Mutating a minibinder against a DUF177 protein

The target is a DUF177 domain-containing protein from Bacteroidota, possibly a single domain of it. All structures and effects here come from computational prediction, and real binding may differ.

Target sequence: MSVLKEFDIKFSGLKLGKHEFDYQLDKKFFEAFDYDEFDDADLKVKAVMDKKNNALDFDFALNGSVRVPCDLTMELFDLRLENKISLVVKFGDEYDDTQEDILIIPQGEHKVNVAQYLYELAVLAVPLKKVHPDVAAGKKGKDILKRLEDMSPGQTHSDQETQETDPRWDKLKNLLN

Starting binder, 63 residues: QLSESLRAEFVRMIAREIRMFRRLVKQFKENGDDESDEKYLRRMALKLFRQFMRRFRREIESQ

Here is the predicted structure of the unmutated complex.
Amino acid sequence: MSVLKEFDIKFSGLKLGKHEFDYQLDKKFFEAFDYDEFDDADLKVKAVMDKKNNALDFDFALNGSVRVPCDLTMELFDLRLENKISLVVKFGDEYDDTQEDILIIPQGEHKVNVAQYLYELAVLAVPLKKVHPDVAAGKKGKDILKRLEDMSPGQTHSDQETQETDPRWDKLKNLLN
Amino acid sequence: QLSESLRAEFVRMIAREIRMFRRLVKQFKENGDDESDEKYLRRMALKLFRQFMRRFRREIESQ
């Protein structure tokens, strides 16, 4: 609860035009979202809010690193992340965050909490493949493969594993169309 | 019986999760280049779904 309160932006007392806010997202931030894929996190976000008469135009830029296991070797490493998103906050009758780039908050609100969007900014910054740079360049993977060969008592298993279609994946694809 | 405020919160949770999945697929279309990337996309989507289900369960249990 209190971890997310620091992401309140009190905009009603600010003049029109651009305002900057700096945030740091650490492991506690992601724990508040029940996101357990990062062993550690050191991420910084620069938010630029352009306050207009009837809207707040946000640009968020993320840079930093997270500690994650390599998809090939399972070794923990620090993965550099960069991402940007934009958000338009508009004022209306009811709170509505169902649109992709638009947040609607009630007229008369004096603050907006941006934590959800910073969470999305960070999670979507993670590349699909998380491979240690040295493994990607061929520097470390040979060591690990050699250790695995040394642990095998002289026989390589050649069984082919087939990738099965997951019915939940098919349902997800339909929702995204 | 779910209250109206609790039902509204569930709708928002679902909408946020759909937004994340749509953005993930958009990144795949823009940066993905072959069939192997679909395997990693599927893994990421399943992880996000499992984490969503944990939050969803906890919200129900915390009433």

The binder meets the target with two helices. On the first, Arg16, Arg19 and Arg23 form salt bridges with the target's Asp97, Glu120 and Asp101, while Met20 rests on a target helix. On the second, Tyr40, Leu41 and Met44 cover the target loop around Val126 and Leu128, and Lys47, Arg54 and Arg58 pair with the acidic stretch from Asp34 to Glu37.

Each design modifies the incumbent, the best binder so far, and is compared with it. Mutated residues always belong to the binder, and the partners they touch belong to the target.

Problem: Arg55, on the second helix, touches the target's Phe33 and Asp34 and hydrogen-bonds to the Phe33 backbone. What does phenylalanine in place of Arg55 do?

Solution: It is predicted to weaken binding, so the incumbent stays. No reliable pose emerges. A phenyl ring cannot donate that hydrogen bond and probably suits the acidic surroundings poorly.

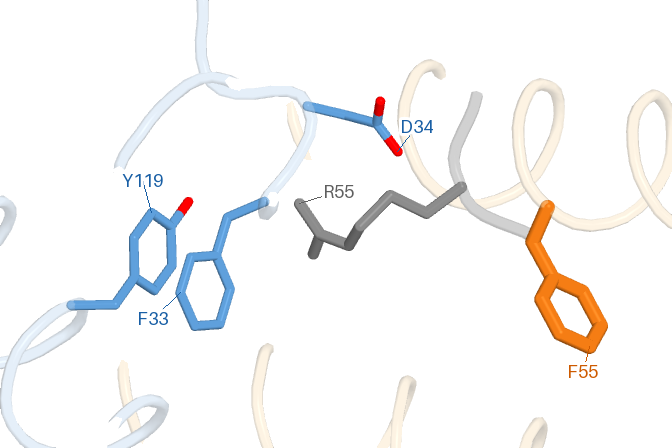
Phenylalanine in place of Arg55 near the target's Phe33, Asp34 and Tyr119, with the old side chain gray, the new one orange and target residues blue. Dashes in these pictures mark polar contacts in a single prediction; a bond that most other predictions lack is treated as absent in the text.

Problem: Consider asparagine in place of Arg22, glutamate in place of Arg23 and asparagine in place of Tyr40. Arg22 has no stable partner, Arg23 engages Glu100, Asp101 and Leu124, and Tyr40 touches Asp71, Leu128 and Lys129. What follows?

Solution: Predicted binding weakens, and the design is dropped. Its placement is uncertain. Glutamate would face like charges and asparagine would cover less than tyrosine, but the effects cannot be separated.

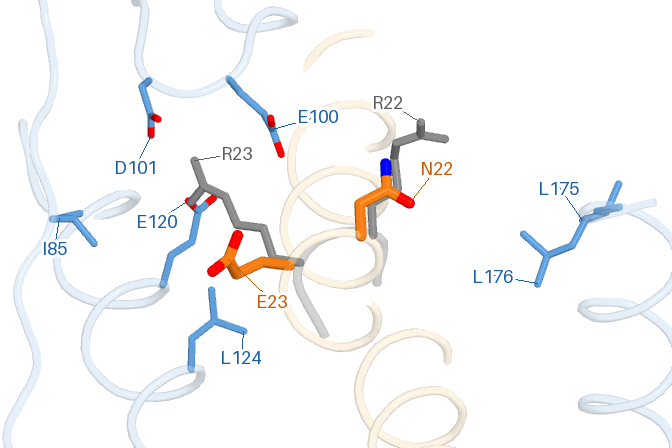
Asparagine at 22 and glutamate at 23, with target residues including Glu100, Asp101 and Glu120.

Problem: Phe21, on the first helix, has no lasting target contact. How does isoleucine in place of Phe21 fare?

Solution: Binding is predicted to stay about level, and the incumbent remains. The variant cannot be placed reliably, so this is weak evidence of tolerance.

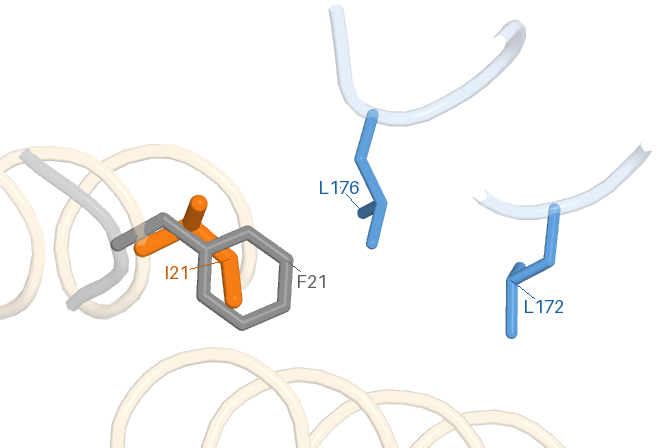
Isoleucine in place of Phe21, with the target's Leu172 and Leu176.

Problem: Met20 lies against Tyr119, Glu120 and Val123, Arg23 pairs with Asp101, and Arg58 pairs with Asp34. What comes of tyrosine in place of Met20, leucine in place of Arg23 and glutamate in place of Arg58?

Solution: The combination is predicted to weaken binding and is set aside. Its pose is unresolved. Lost salt bridges and a bulky ring at 20 are both plausible causes.

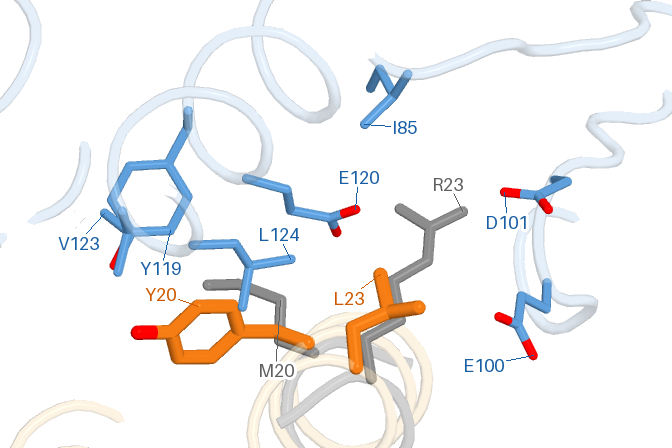
Tyrosine at 20 and leucine at 23, with target residues including Asp101, Tyr119, Glu120 and Val123.

Problem: Val25 makes no regular target contact, and Leu48 only grazes Tyr35 and Val123. What about isoleucine in place of Val25 and of Leu48?

Solution: Together they are predicted to strengthen binding, and this becomes the incumbent. Ile25 stays off the interface and Ile48 brushes Val123. Elsewhere, Met20 reaches Leu124, Met44 reaches Leu128, and Gln51 trades hydrogen bonds with Asp36 and Glu37 for one with the Phe33 backbone, while Lys47 loses its salt bridge. The helices may settle differently, though neither mutation can be credited alone.

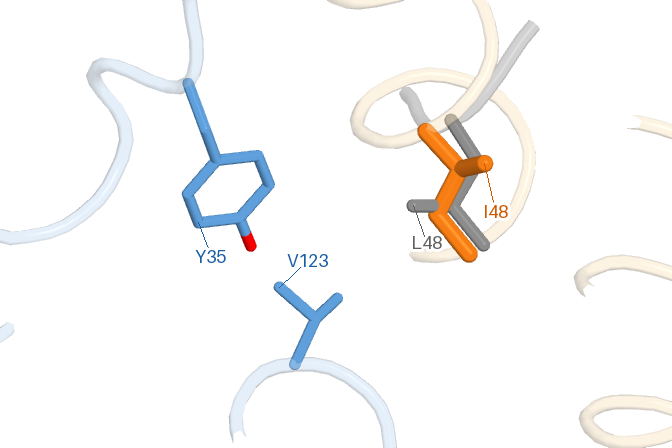
Isoleucine in place of Leu48, beside the target's Tyr35 and Val123.

Problem: Met44, on the second helix, now touches Val123 and Leu128. What happens with phenylalanine in place of Met44?

Solution: Predicted binding strengthens, and Phe44 is carried forward. The ring keeps both partners and adds Val126, suggesting that a broad, rigid side chain fills this hydrophobic patch better. The binder's Phe21 also gains contact with Leu172 and Leu176, and its Glu38 pairs with Lys173.

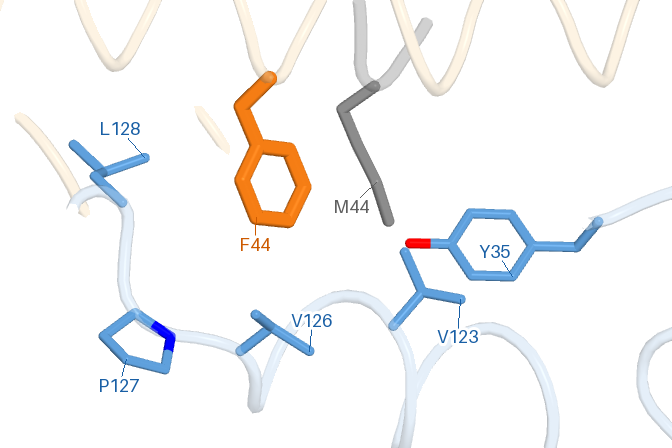
Phenylalanine in place of Met44, with the target's Val123, Val126 and Leu128.

Problem: Met20 sits against the target helix at Tyr119, Glu120 and Val123. What does valine in place of Met20 do?

Solution: It is predicted to weaken binding sharply, so methionine stays. No dependable pose is found. Valine is shorter, branches near the backbone and favors helices less, so it probably cannot reproduce methionine's fit.

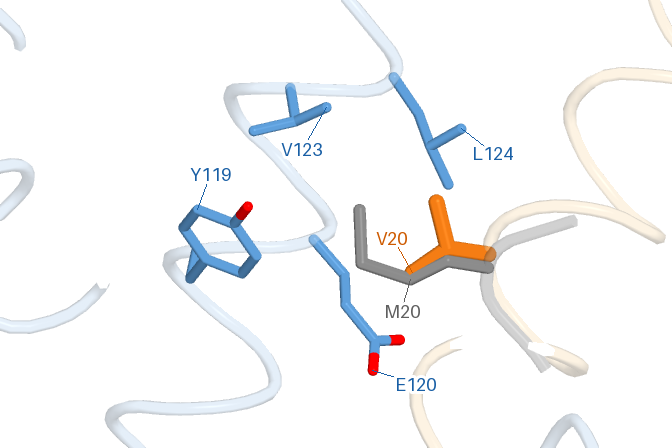
Valine in place of Met20, with the target's Tyr119, Glu120, Val123 and Leu124.

Problem: Arg16 pairs with Asp97 and touches Gln116, while Arg42 touches Trp169. How do histidine in place of Arg16 and glutamate in place of Arg42 fare?

Solution: Predicted binding hardly moves, and neither is adopted here. His16 replaces the salt bridge with a hydrogen bond to Asp97, and Glu42 still touches Trp169. Some contacts fade elsewhere, including Arg12 with Tyr95, so gains and losses may cancel.

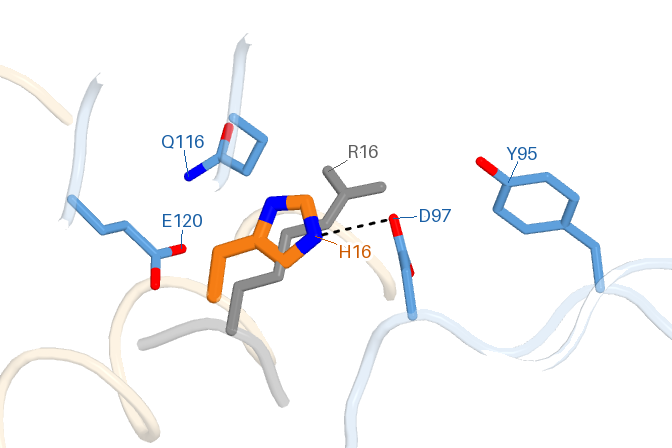
Histidine in place of Arg16, with the target's Tyr95, Asp97 and Gln116.

Problem: Leu41 nestles against Leu128 and Trp169. What is the effect of isoleucine in place of Leu41?

Solution: A large loss of binding is predicted, and leucine stays. The binder no longer has a well-defined placement. Since the two residues are equal in size and similarly hydrophobic, the position of the branch probably matters.

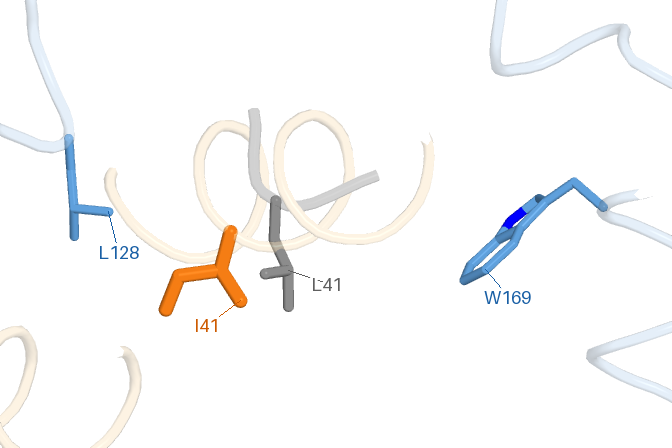
Isoleucine in place of Leu41, with the target's Leu128 and Trp169.

Problem: Arg7 has no regular partner, whereas Arg54 pairs with Asp36 and hydrogen-bonds to the Asp34 backbone. What follows from isoleucine in place of Arg7 and lysine in place of Arg54?

Solution: The pair is predicted to weaken binding and is dropped. Ile7 stays clear of the target, Lys54 only skims Asp36, and the binder's Gln51 loses its hydrogen bonds to Phe33 and Tyr119. Lysine is the likelier cause, lacking arginine's broad array of hydrogen-bond donors.

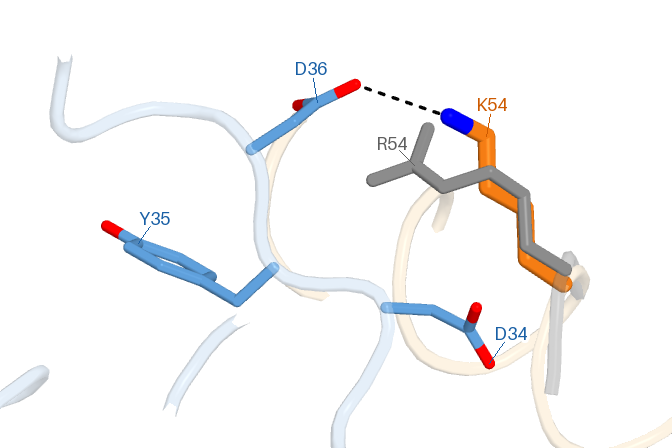
Lysine in place of Arg54, beside the target's Asp34, Tyr35 and Asp36.

Problem: Take leucine in place of Met13, leucine in place of Glu38 and proline in place of Lys39. Only Glu38 has a steady partner, forming a salt bridge with Lys173. What results?

Solution: This design is predicted to strengthen binding and becomes the incumbent. None of the new residues holds a target contact, though the binder's Arg43 gains a hydrogen bond to the Leu128 backbone. Proline might steady the start of the second helix, but the contacts do not clearly explain the gain.

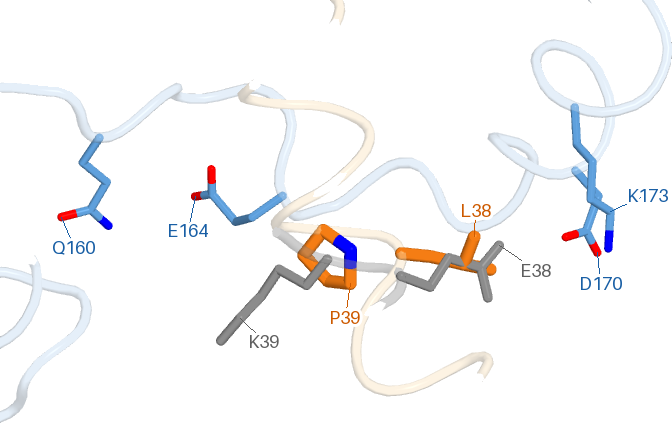
Leucine at 38 and proline at 39, with target residues including Asp170 and Lys173.

Problem: Arg7 still has no stable target contact. What does isoleucine in place of Arg7 do alone?

Solution: Binding is predicted to be essentially unchanged, and arginine stays. Ile7 also finds no partner, while Arg55 gains a hydrogen bond to the Ala32 backbone. This supports attributing the earlier loss to Lys54, although the incumbent has since changed.

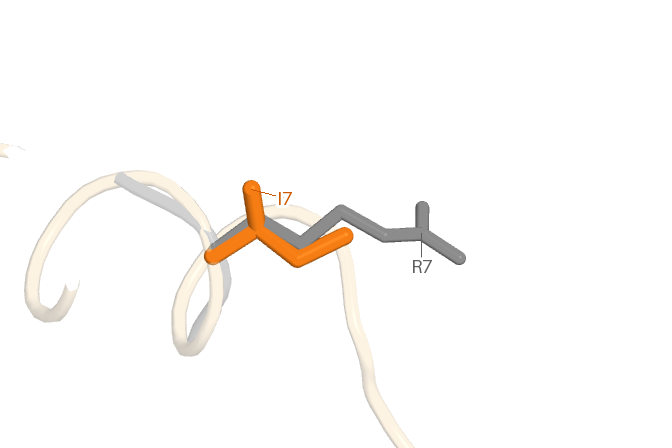
Isoleucine in place of Arg7, with the old binder overlaid on the new pose and no target residue near enough to draw.

Problem: Arg16 still pairs with Asp97 and touches Gln116. What about histidine in place of Arg16 alone?

Solution: It is predicted to strengthen binding, and His16 joins the incumbent. The compact ring touches both partners and hydrogen-bonds to the side chain and backbone of Asp97, which may suit this loop better than a long, flexible arginine. Earlier, Glu42 or the different background may have masked the benefit.

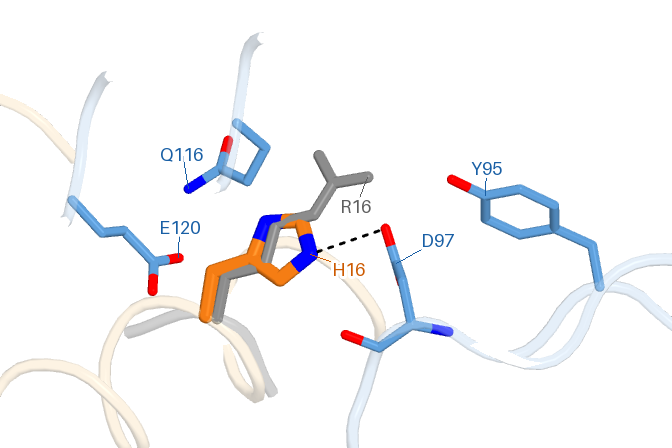
Histidine in place of Arg16, with the target's Asp97, Gln116 and Glu120.

Problem: Lys26 has no steady partner, and Tyr40 rests on Leu128 and Lys129. How do arginine in place of Lys26 and leucine in place of Tyr40 fare?

Solution: Weaker binding is predicted, so the incumbent stands. Arg26 gains a salt bridge with Glu100, but Leu40 touches only Lys129. Losing the ring's coverage of Leu128 is the likely cost.

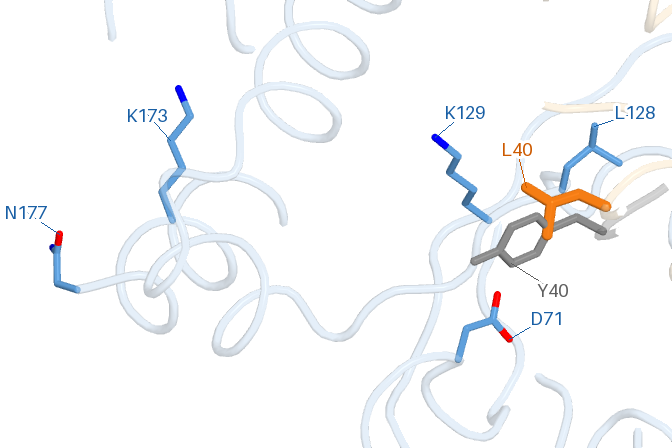
Leucine in place of Tyr40, with target residues including Leu128 and Lys129.

Problem: Arg58 pairs with Asp34 and hydrogen-bonds to the Ala32 backbone. What does lysine in place of Arg58 do?

Solution: Predicted binding holds roughly steady, and arginine is retained. Lys58 loses the backbone bond but keeps the salt bridge, and Arg55 now also pairs with Asp34. Positive charge may be enough here.

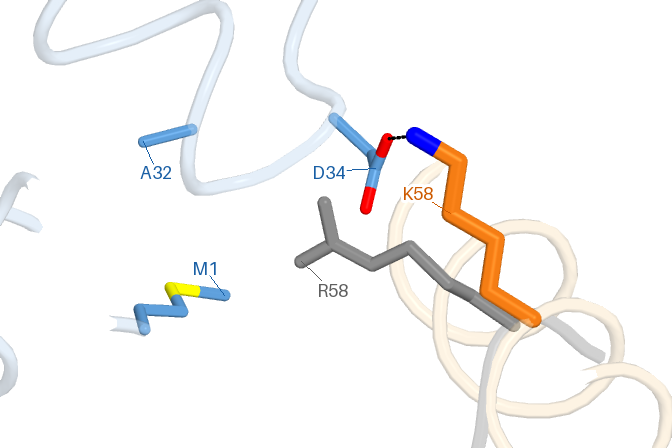
Lysine in place of Arg58, with the target's Met1, Ala32 and Asp34.

Problem: Lys26, on the first helix, still lacks a regular partner. What happens with only arginine in place of Lys26?

Solution: Little change in binding is predicted, and lysine stays. The salt bridge with Glu100 forms again, perhaps too exposed to water to add much. This points to Leu40 as the liability in the earlier pair.

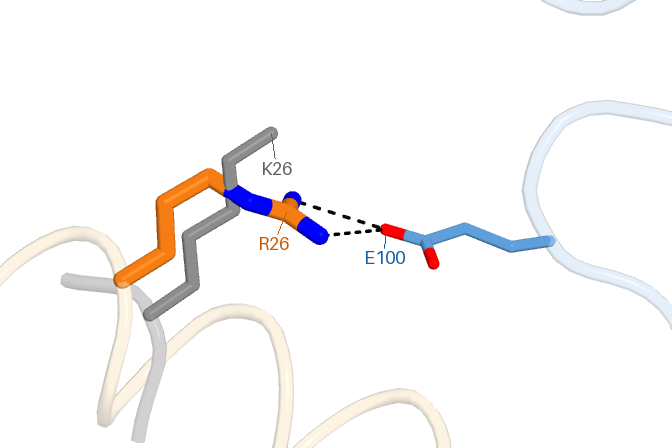
Arginine in place of Lys26, beside the target's Glu100.

Problem: Consider glycine in place of Met20, glutamine in place of Leu24 and lysine in place of Tyr40. Met20 touches Tyr119, Glu120, Val123 and Leu124, Leu24 grazes Leu124 and Leu128, and Tyr40 covers Leu128 and Lys129. What follows?

Solution: The set is predicted to weaken binding greatly and is discarded. No trustworthy pose remains. Glycine removes a central side chain, glutamine adds polarity near leucines and lysine brings like charge toward Lys129, so any could contribute.

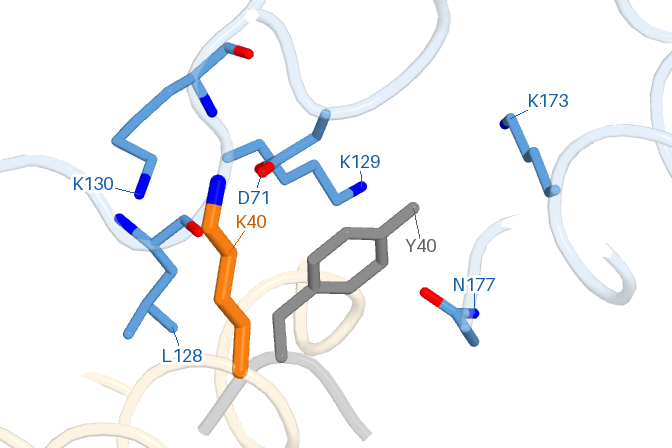
Lysine in place of Tyr40, overlaid on the earlier design's pose, with target residues including Leu128, Lys129 and Lys130.

Problem: Gln51 touches Tyr35 and hydrogen-bonds to Tyr119 and the Phe33 backbone. What is the effect of arginine in place of Gln51?

Solution: Predicted binding falls steeply, so glutamine stays. Arg51 keeps those contacts and adds Asp34, while the binder's Arg50 loses its salt bridge with Glu37 and Arg55 gains one with Asp34. These shifts do not explain so large a loss, though crowding is possible.

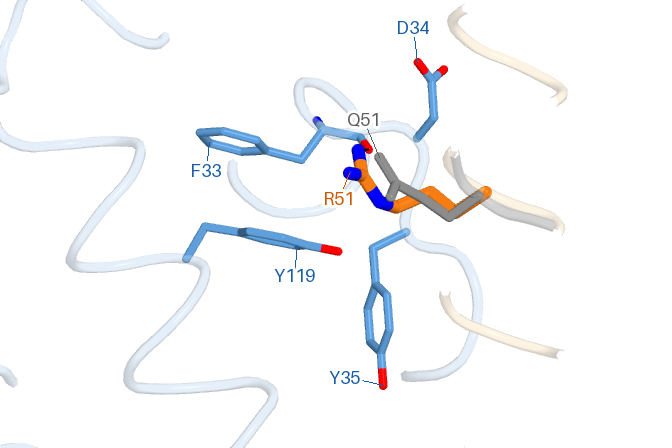
Arginine in place of Gln51, with the old binder overlaid on the new pose and the target's Phe33, Asp34, Tyr35 and Tyr119.

Problem: Tyr40 covers Leu128 and Lys129, Arg42 now has no steady partner, and Arg54 engages Asp36 and the Asp34 backbone. What comes of leucine in place of Tyr40, leucine in place of Arg42 and lysine in place of Arg54?

Solution: They are predicted to weaken binding, and the incumbent stays. Leu40 again misses Leu128, Leu42 finds no partner, and Lys54 keeps the Asp36 salt bridge but loses the backbone bond. The losses at 40 and 54 echo earlier designs, though their shares are unknown.

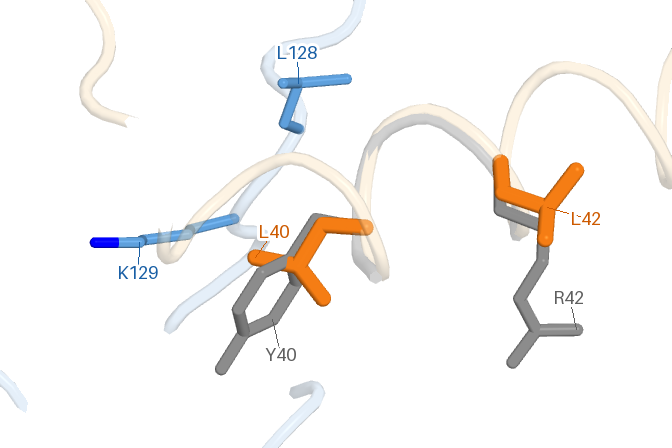
Leucines at 40 and 42, with the old binder overlaid on the new pose and the target's Leu128 and Lys129.

The best design overall carries Leu13, His16, Ile25, Leu38, Pro39, Phe44 and Ile48. It is predicted to bind far more strongly than the start, with a confidently modelled interface.

Its sequence: QLSESLRAEFVRLIAHEIRMFRRLIKQFKENGDDESDLPYLRRFALKIFRQFMRRFRREIESQ

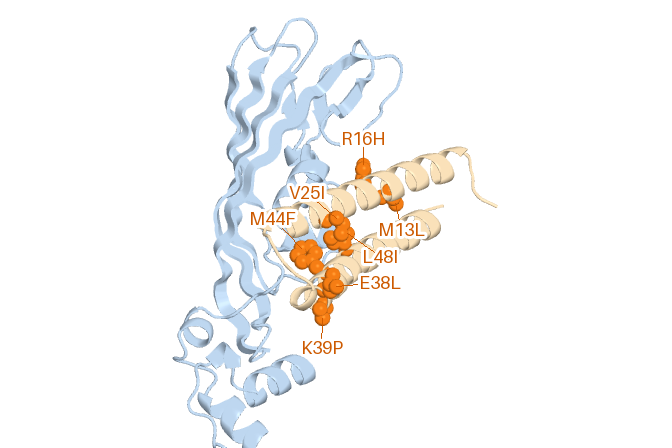
The final complex, with the target pale blue, the binder pale orange and side chains that differ from the start as orange spheres.

The predictions favor a well-fitted hydrophobic center over the target's Val123, Leu124, Val126 and Leu128. On the binder, that means flexible methionine at 20, leucine at 41, phenylalanine at 44 and probably tyrosine at 40. Around this center, they favor histidine at 16 for the target's Asp97 and neutral glutamine at 51 for its Tyr119 and Phe33 backbone. The target's acidic loops appear to suit arginine at binder positions 19, 23, 54 and 55, and either arginine or lysine at 58, although 19 is untested and 23 and 54 change only alongside other mutations.

The predictions argue against valine at 20, isoleucine at 41, arginine at 51, phenylalanine at 55 and, less directly, giving up the ring at 40. They also suggest that an extra salt bridge at the edge, as at 26, need not improve a design.